# A nanobody against an ACT domain-containing protein from a Saprospiraceae bacterium

Target sequence: MDKKIRLHQLNFPIGITQLPLTEPIPHWVFDSPFFQLVRTPDECSVVCAMEYFPDKLIVEPRWKGFYVEGPLDFSLTGILHQITSPLAKAAIPIFAISTFLTDYVLVREMDWGRAIEALGQAGMEVLD

Starting nanobody (VHH) sequence: QVQLVESGGGLVQAGGSLRLSCAASGRTSSIQVMGWFRQAPGKEREFVAAILLSSGYPYYADSVKGRFTISRDNAKNTVYLQMNSLKPEDTAVYYCAALGYEAPYVEEESVSYWGQGTQVTVSS

A model of the two together, with the target as the first chain:
Amino acid sequence: MDKKIRLHQLNFPIGITQLPLTEPIPHWVFDSPFFQLVRTPDECSVVCAMEYFPDKLIVEPRWKGFYVEGPLDFSLTGILHQITSPLAKAAIPIFAISTFLTDYVLVREMDWGRAIEALGQAGMEVLD
Amino acid sequence: QVQLVESGGGLVQAGGSLRLSCAASGRTSSIQVMGWFRQAPGKEREFVAAILLSSGYPYYADSVKGRFTISRDNAKNTVYLQMNSLKPEDTAVYYCAALGYEAPYVEEESVSYWGQGTQVTVSS
């Protein structure tokens, strides 16, 4: 069976930050239609659409994202590897997010064109 | 520990320009943001500009936006503040500041390391 990977772009810029472990999660995180919250013993990592971050918050700005057309069966292997390998060979930094249904991959806006080209050369197109 | 050394302050006439430099040394991998605060006599220290070292993304106080430009040279662990169209109100001691990864906001309370300060005086 040929496992063709179809990728779809997110239509909004993304920011990535961390918040203090000692503070409650601020409400503005939940206002973003796309967000990820990961808390570990060492950090509280936050991903939101860029427009939702407060002024002066320290944010890694202007990421663009795409995701794998899902749902992905939990038994599948190597999906994220197939996507990230050509990006790594192109020396493109990424931020990866795995969800119940699929995988998201973020790259910096300045790298978007090179990322699309590298994925295309590997047989993967980023749709709309 | 991180040490910050400023240079480039001085006296300039209104409308003139100055360029400040701040070189960081020590455990520089522990800092994520470098920038500048300033304190005029009898006033509280205020934010001026900062730059995210990873991306070069700048932050500016409204009072300097469009006149000041912050930049960085990560190879030299140095940030620069190009100050153009200077006004007498810009007269202050300018302090280099570095914020570690624990800092959530670009604000004075989040600064982990300060430089010694450099005097900028703008004459009318």

The site centered on a target loop running from Lys56 to Val59, together with the strand residues Glu60 and Pro61, nearby Arg62, and Pro20 from another loop. The binder's CDR3 formed backbone hydrogen bonds with target Lys56 and Ile58, while CDR2 reached along the same stretch to Arg62. Binder Gln32 and Val33 in CDR1 rested on target Ile58, and framework Phe47 lay against target Lys56.

All structures and effects on binding described here were computed, and none was measured. Each mutant was compared with the template, meaning the best design up to that point. Residues are numbered sequentially along each chain, without an antibody numbering scheme.

## 1. L52V

Binder Leu52, in CDR2, rested against target Glu60. Predicted binding affinity following L52V turned out lower, and the template was kept.

The mutant could not be placed on the target with confidence, so its contacts were unknown. Valine is one carbon shorter and branches next to the backbone, so it may have failed to reach the surface that leucine covered.

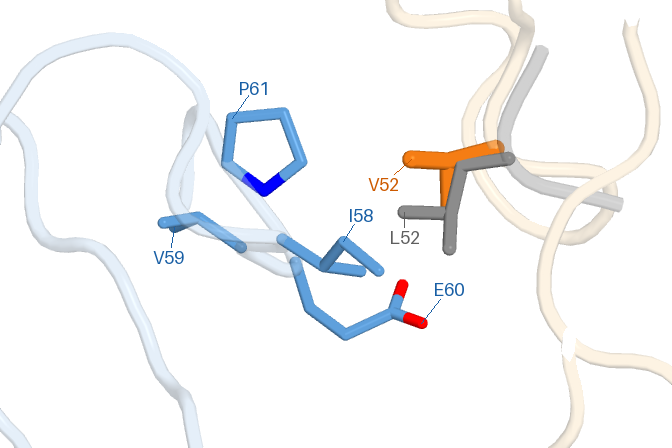
L52V beside target Ile58, Val59, Glu60 and Pro61, with the old side chain in gray, the new one in orange and target residues in blue. Throughout, dashed lines are the polar contacts of just the one model drawn; the text counts only contacts that most of the models share.

## 2. S54G

Binder Ser54, also in CDR2, made a hydrogen bond to target Glu60. The S54G change decreased the binder's predicted affinity for the target and was dropped.

No reliable model of the complex emerged. Glycine has no hydroxyl to offer a carboxylate and also makes a loop more flexible, either of which could account for the loss.

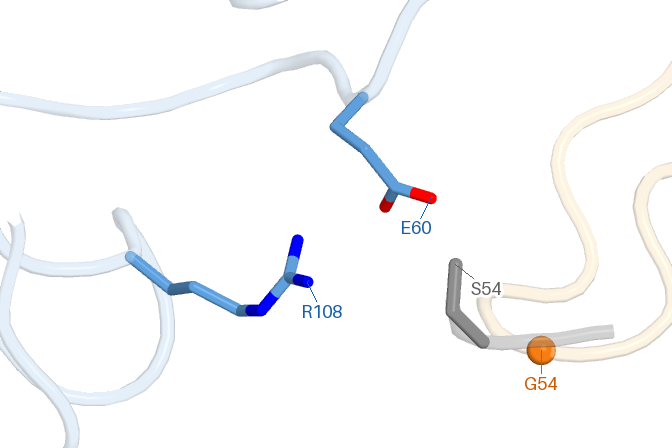
S54G with target Glu60 and Arg108.

## 3. L52F

This mutation put an aromatic ring in place of binder Leu52, which touched target Glu60. The prediction for L52F was a large impairment, and the template stayed as it was.

The binding arrangement was again uncertain. With both a smaller and a larger hydrophobic residue faring worse, the position appeared to depend on leucine's shape more than on hydrophobicity alone.

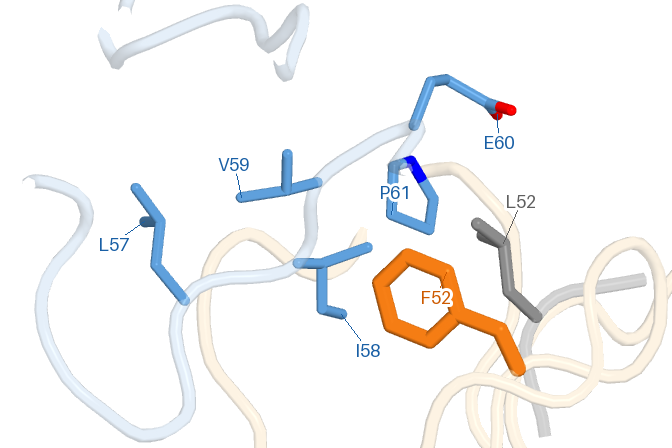
L52F with target residues Leu57 through Pro61.

## 4. Y105V

Binder Tyr105, in CDR3, lay against target Lys56 and Leu57. Affinity following Y105V was predicted to be lower, so the mutation was set aside.

The mutant had no dependable placement on the target. A tyrosine ring can cover both a leucine and the hydrocarbon stem of a lysine, and valine was probably too small to do the same.

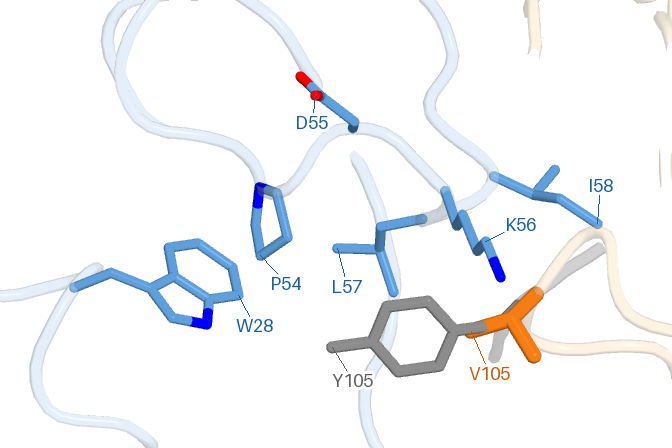
Y105V with target Trp28 and residues Pro54 through Ile58.

## 5. P104Y

Binder Pro104, in CDR3, touched target Pro20 and shared a backbone-to-backbone hydrogen bond with target Ile58. The P104Y change greatly increased the binder's predicted affinity, and this mutant became the template.

Tyr104 kept both interactions and extended onto target Gln18 and Leu19. The gain probably came from the ring covering a patch beyond proline's reach while the backbone pairing stayed intact.

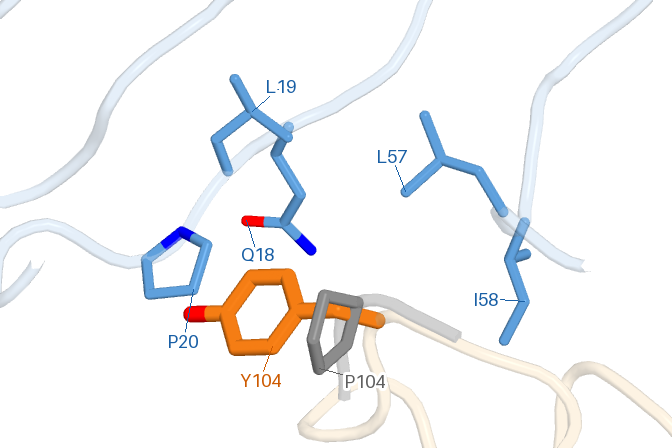
P104Y with target Gln18, Leu19, Pro20, Leu57 and Ile58.

## 6. V106I

Binder Val106, in CDR3, paired its backbone with that of target Lys56 and leaned on target Ile58. V106I was a probable wash in the prediction, and the template retained valine.

Ile106 made the same contacts. Both residues are hydrophobic and β-branched, which suits an extended backbone, and the extra carbon apparently found nothing useful to touch.

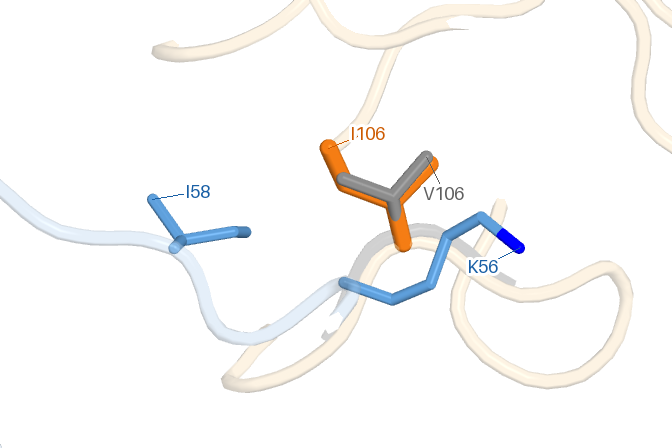
V106I with target Lys56 and Ile58.

## 7. Y57R

Binder Tyr57, in CDR2, sat against target Pro61 and Arg62. Computed affinity following Y57R turned out higher, giving a new template that carried P104Y+Y57R.

Arg57 stayed against target Pro61 but no longer touched Arg62, so the contacts did not explain the gain. A positive charge might suit a site with acidic residues such as target Asp55 and Glu60, although no salt bridge appeared.

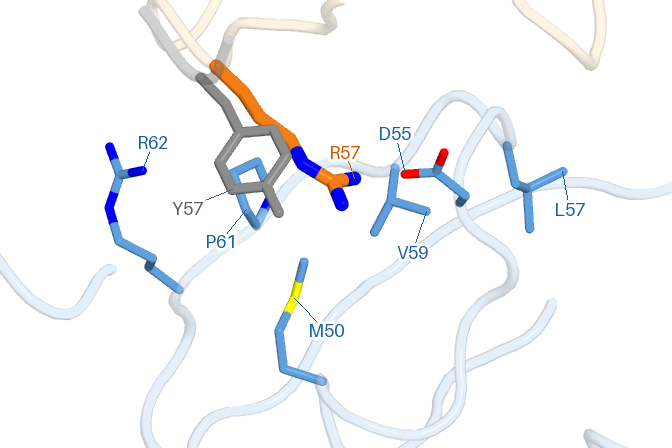
Y57R with target Met50, Asp55, Leu57, Val59, Pro61 and Arg62.

## 8. Y59I

Binder Tyr59, in CDR2, rested on target Lys56 and Leu57 and formed hydrogen bonds to the backbone of target Leu57 and Val59. The Y59I change sharply decreased predicted affinity and was not carried forward.

Ile59 retained only the Lys56 contact. Binder Leu52 picked up a contact with target Pro61, which did not make up the difference. Tyrosine probably suited this spot because its ring covered the loop while holding a hydroxyl against exposed backbone groups. Isoleucine has neither that reach nor a polar tip.

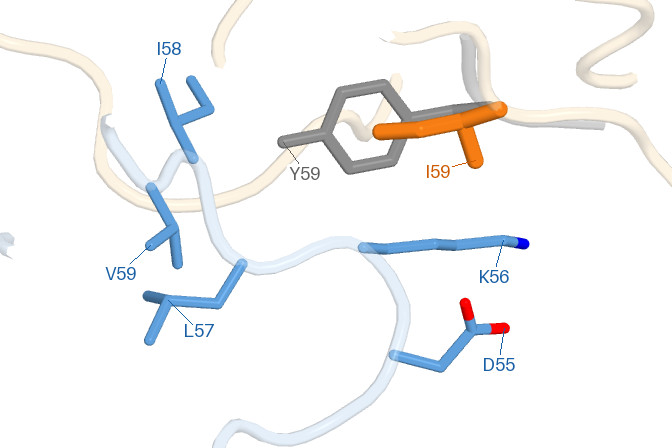
Y59I with target residues Asp55 through Val59.

## 9. L52F

Binder Leu52 still touched target Glu60 when L52F was made on the P104Y+Y57R template. The predicted effect was a severe impairment, and leucine was retained.

This time the complex could be interpreted, and Phe52 lay against target Ile58 instead of Glu60. The ring apparently could not occupy leucine's place, and finding a hydrophobic neighbor did not compensate. The similar result on two templates suggested a poor fit at the position itself.

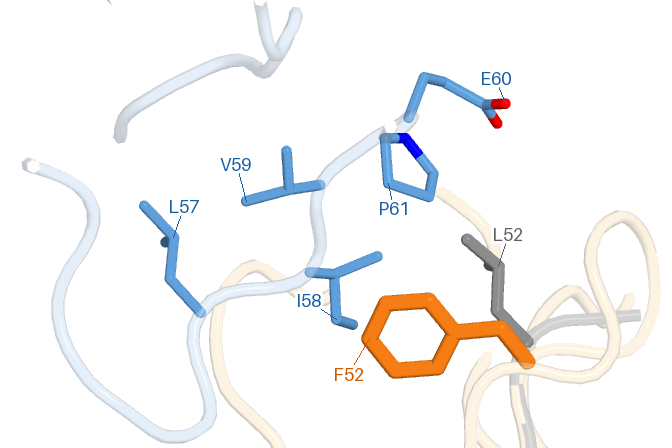
L52F with target Leu57, Ile58, Val59, Glu60 and Pro61.

## 10. Y105P

Binder Tyr105 covered target Lys56 and Leu57 from between the two CDR3 residues that paired with the target's backbone. Modelled affinity following Y105P turned out far lower, leaving the template unchanged.

The mutant's position on the target was unresolved. Like valine, proline removed the aromatic ring. It also lacks an amide hydrogen and restricts the backbone, so it may have disturbed the pairing on either side, which would fit the larger penalty.

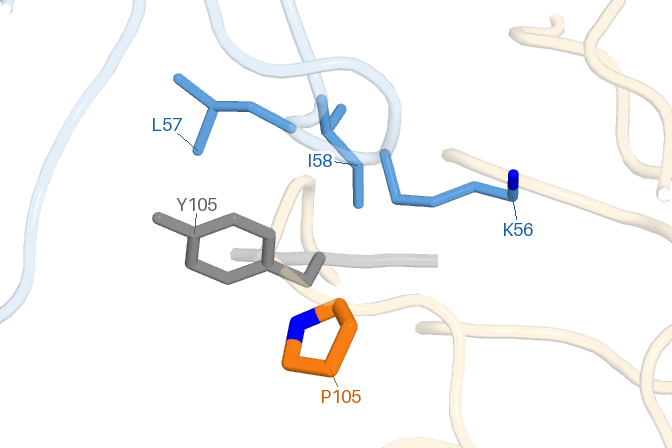
Y105P laid onto the template's pose, with target Lys56, Leu57 and Ile58.

## 11. S54K

Here lysine replaced binder Ser54, the hydrogen-bond partner of target Glu60. The S54K change reduced the binder's expected affinity and was discarded.

Lys54 only grazed Glu60, and the hydrogen bond was gone. Opposite charges were not enough, probably because the long side chain carried its amine past a carboxylate that serine met at close range. Together with S54G, this pointed to the value of a short hydrogen-bond donor.

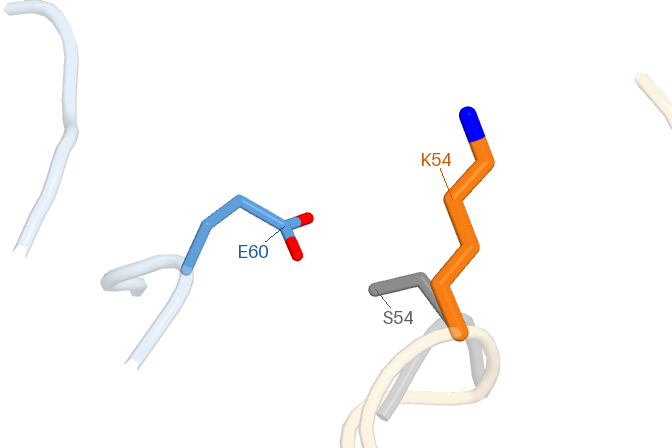
S54K with target Glu60.

## 12. Y104S

Binder Tyr104 spanned target Gln18, Leu19 and Pro20 and kept a backbone hydrogen bond with target Ile58. Y104S was predicted to impair binding, so tyrosine stayed.

Ser104 preserved the backbone bond and the Pro20 contact but lost Gln18 and Leu19, leaving the same partners that proline had. This supported the inference that tyrosine helped through its wider coverage, since simply having a residue other than proline did not match it.

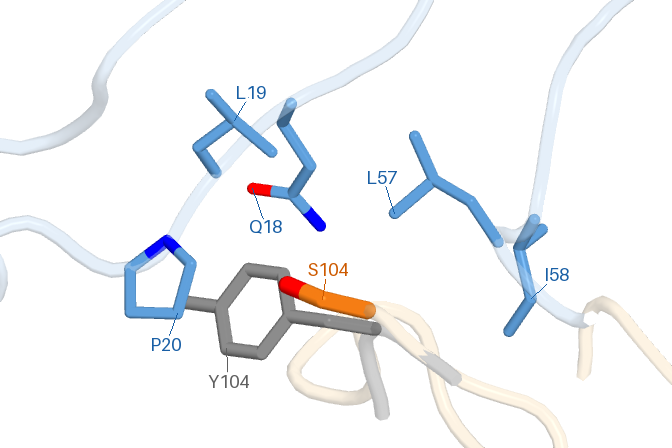
Y104S with target Gln18, Leu19, Pro20, Leu57 and Ile58.

## 13. S55V

Binder Ser55, in CDR2, touched target Pro61 in the template. Predicted affinity following S55V was essentially unchanged, and the mutation was not adopted.

Val55 kept Pro61 and also reached target Arg108 and Met110. These added contacts brought no clear benefit, perhaps because they lay at the rim of the interface and buried little surface.

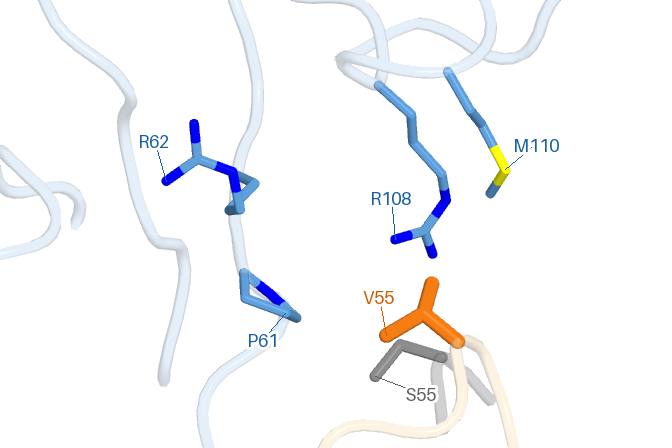
S55V with target Pro61, Arg62, Arg108 and Met110.

## 14. Y101T

Binder Tyr101, in CDR3, made a hydrogen bond from its backbone to target Gln18. The Y101T change did not appreciably alter predicted affinity, and the template was kept.

Thr101 made only marginal contact with Gln18, and binder Tyr105 lost its contact with target Lys56. Neither interaction seemed essential on its own terms here, which hinted that Tyr105 mattered more for covering Leu57 or shaping the loop.

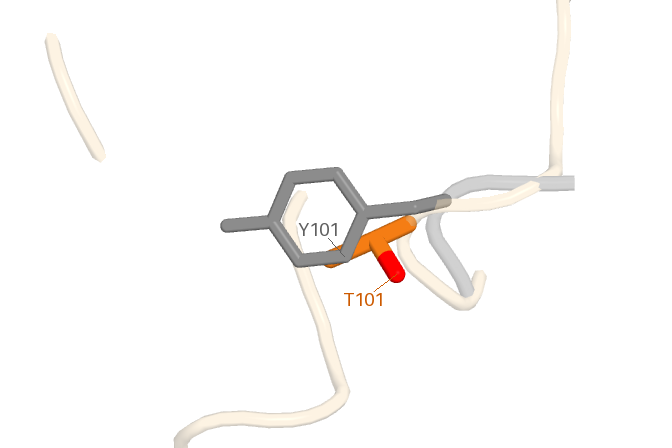
Y101T, with no target residue close enough to be drawn.

## 15. V106I

On the P104Y+Y57R template, binder Val106 still shared a backbone hydrogen bond with target Lys56 and touched target Ile58. V106I was again predicted to make little difference, and valine remained.

Ile106 reproduced both interactions, suggesting that either branched side chain could support the backbone pairing.

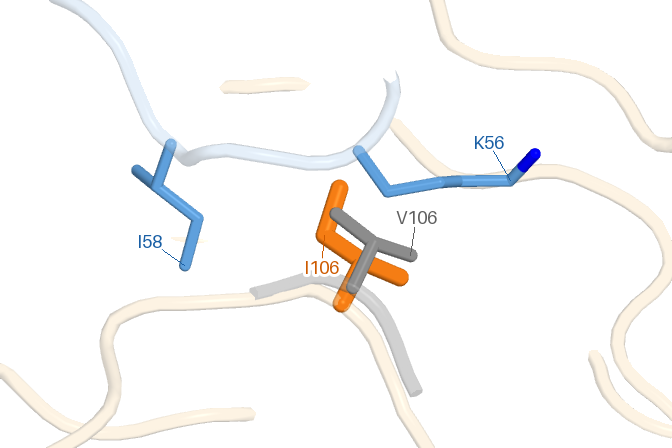
V106I with target Lys56 and Ile58.

## The resulting design

The best design carried P104Y+Y57R. It was predicted to bind far better than the starting nanobody, and its interface was modelled with confidence.

Final sequence: QVQLVESGGGLVQAGGSLRLSCAASGRTSSIQVMGWFRQAPGKEREFVAAILLSSGRPYYADSVKGRFTISRDNAKNTVYLQMNSLKPEDTAVYYCAALGYEAYYVEEESVSYWGQGTQVTVSS

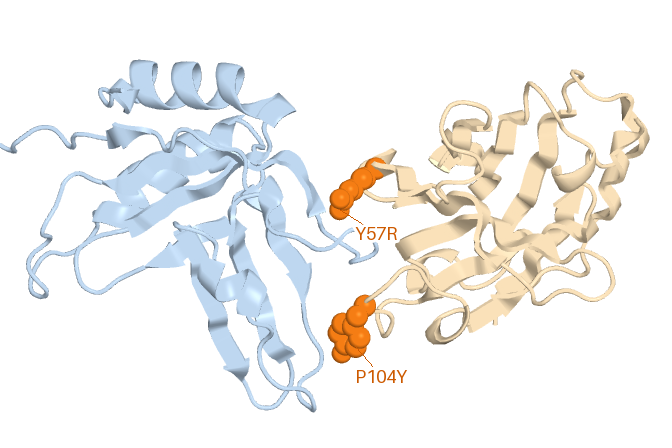
The final complex, with the target in pale blue, the binder in pale orange and the side chains that differ from the start as orange spheres.

## What the predictions favor against this target

The predictions favored a CDR3 that paired its backbone with target Ile58 and Lys56 through binder positions 104 and 106. Position 104 did best with a large aromatic residue, tyrosine, covering target Gln18 to Pro20. Position 105 preferred tyrosine against the target loop, while 106 accepted valine or isoleucine.

In CDR2, the predictions favored Tyr59 for its ring and its hydrogen bonds to the target backbone, Leu52 for its fit against target Glu60, and Ser54 as a short donor to that same glutamate. Arginine outperformed tyrosine at binder position 57, for reasons that remained unclear. Binder positions 55 and 101 each tolerated the one substitution tried. Binder Gln32, Val33 and Phe47 also touched the target but were never varied.

The costliest changes in the predictions, and the first to avoid, were phenylalanine at binder position 52, isoleucine at 59 and proline at 105. Valine at 52 or 105, glycine or lysine at 54, and serine at 104 were also disfavored.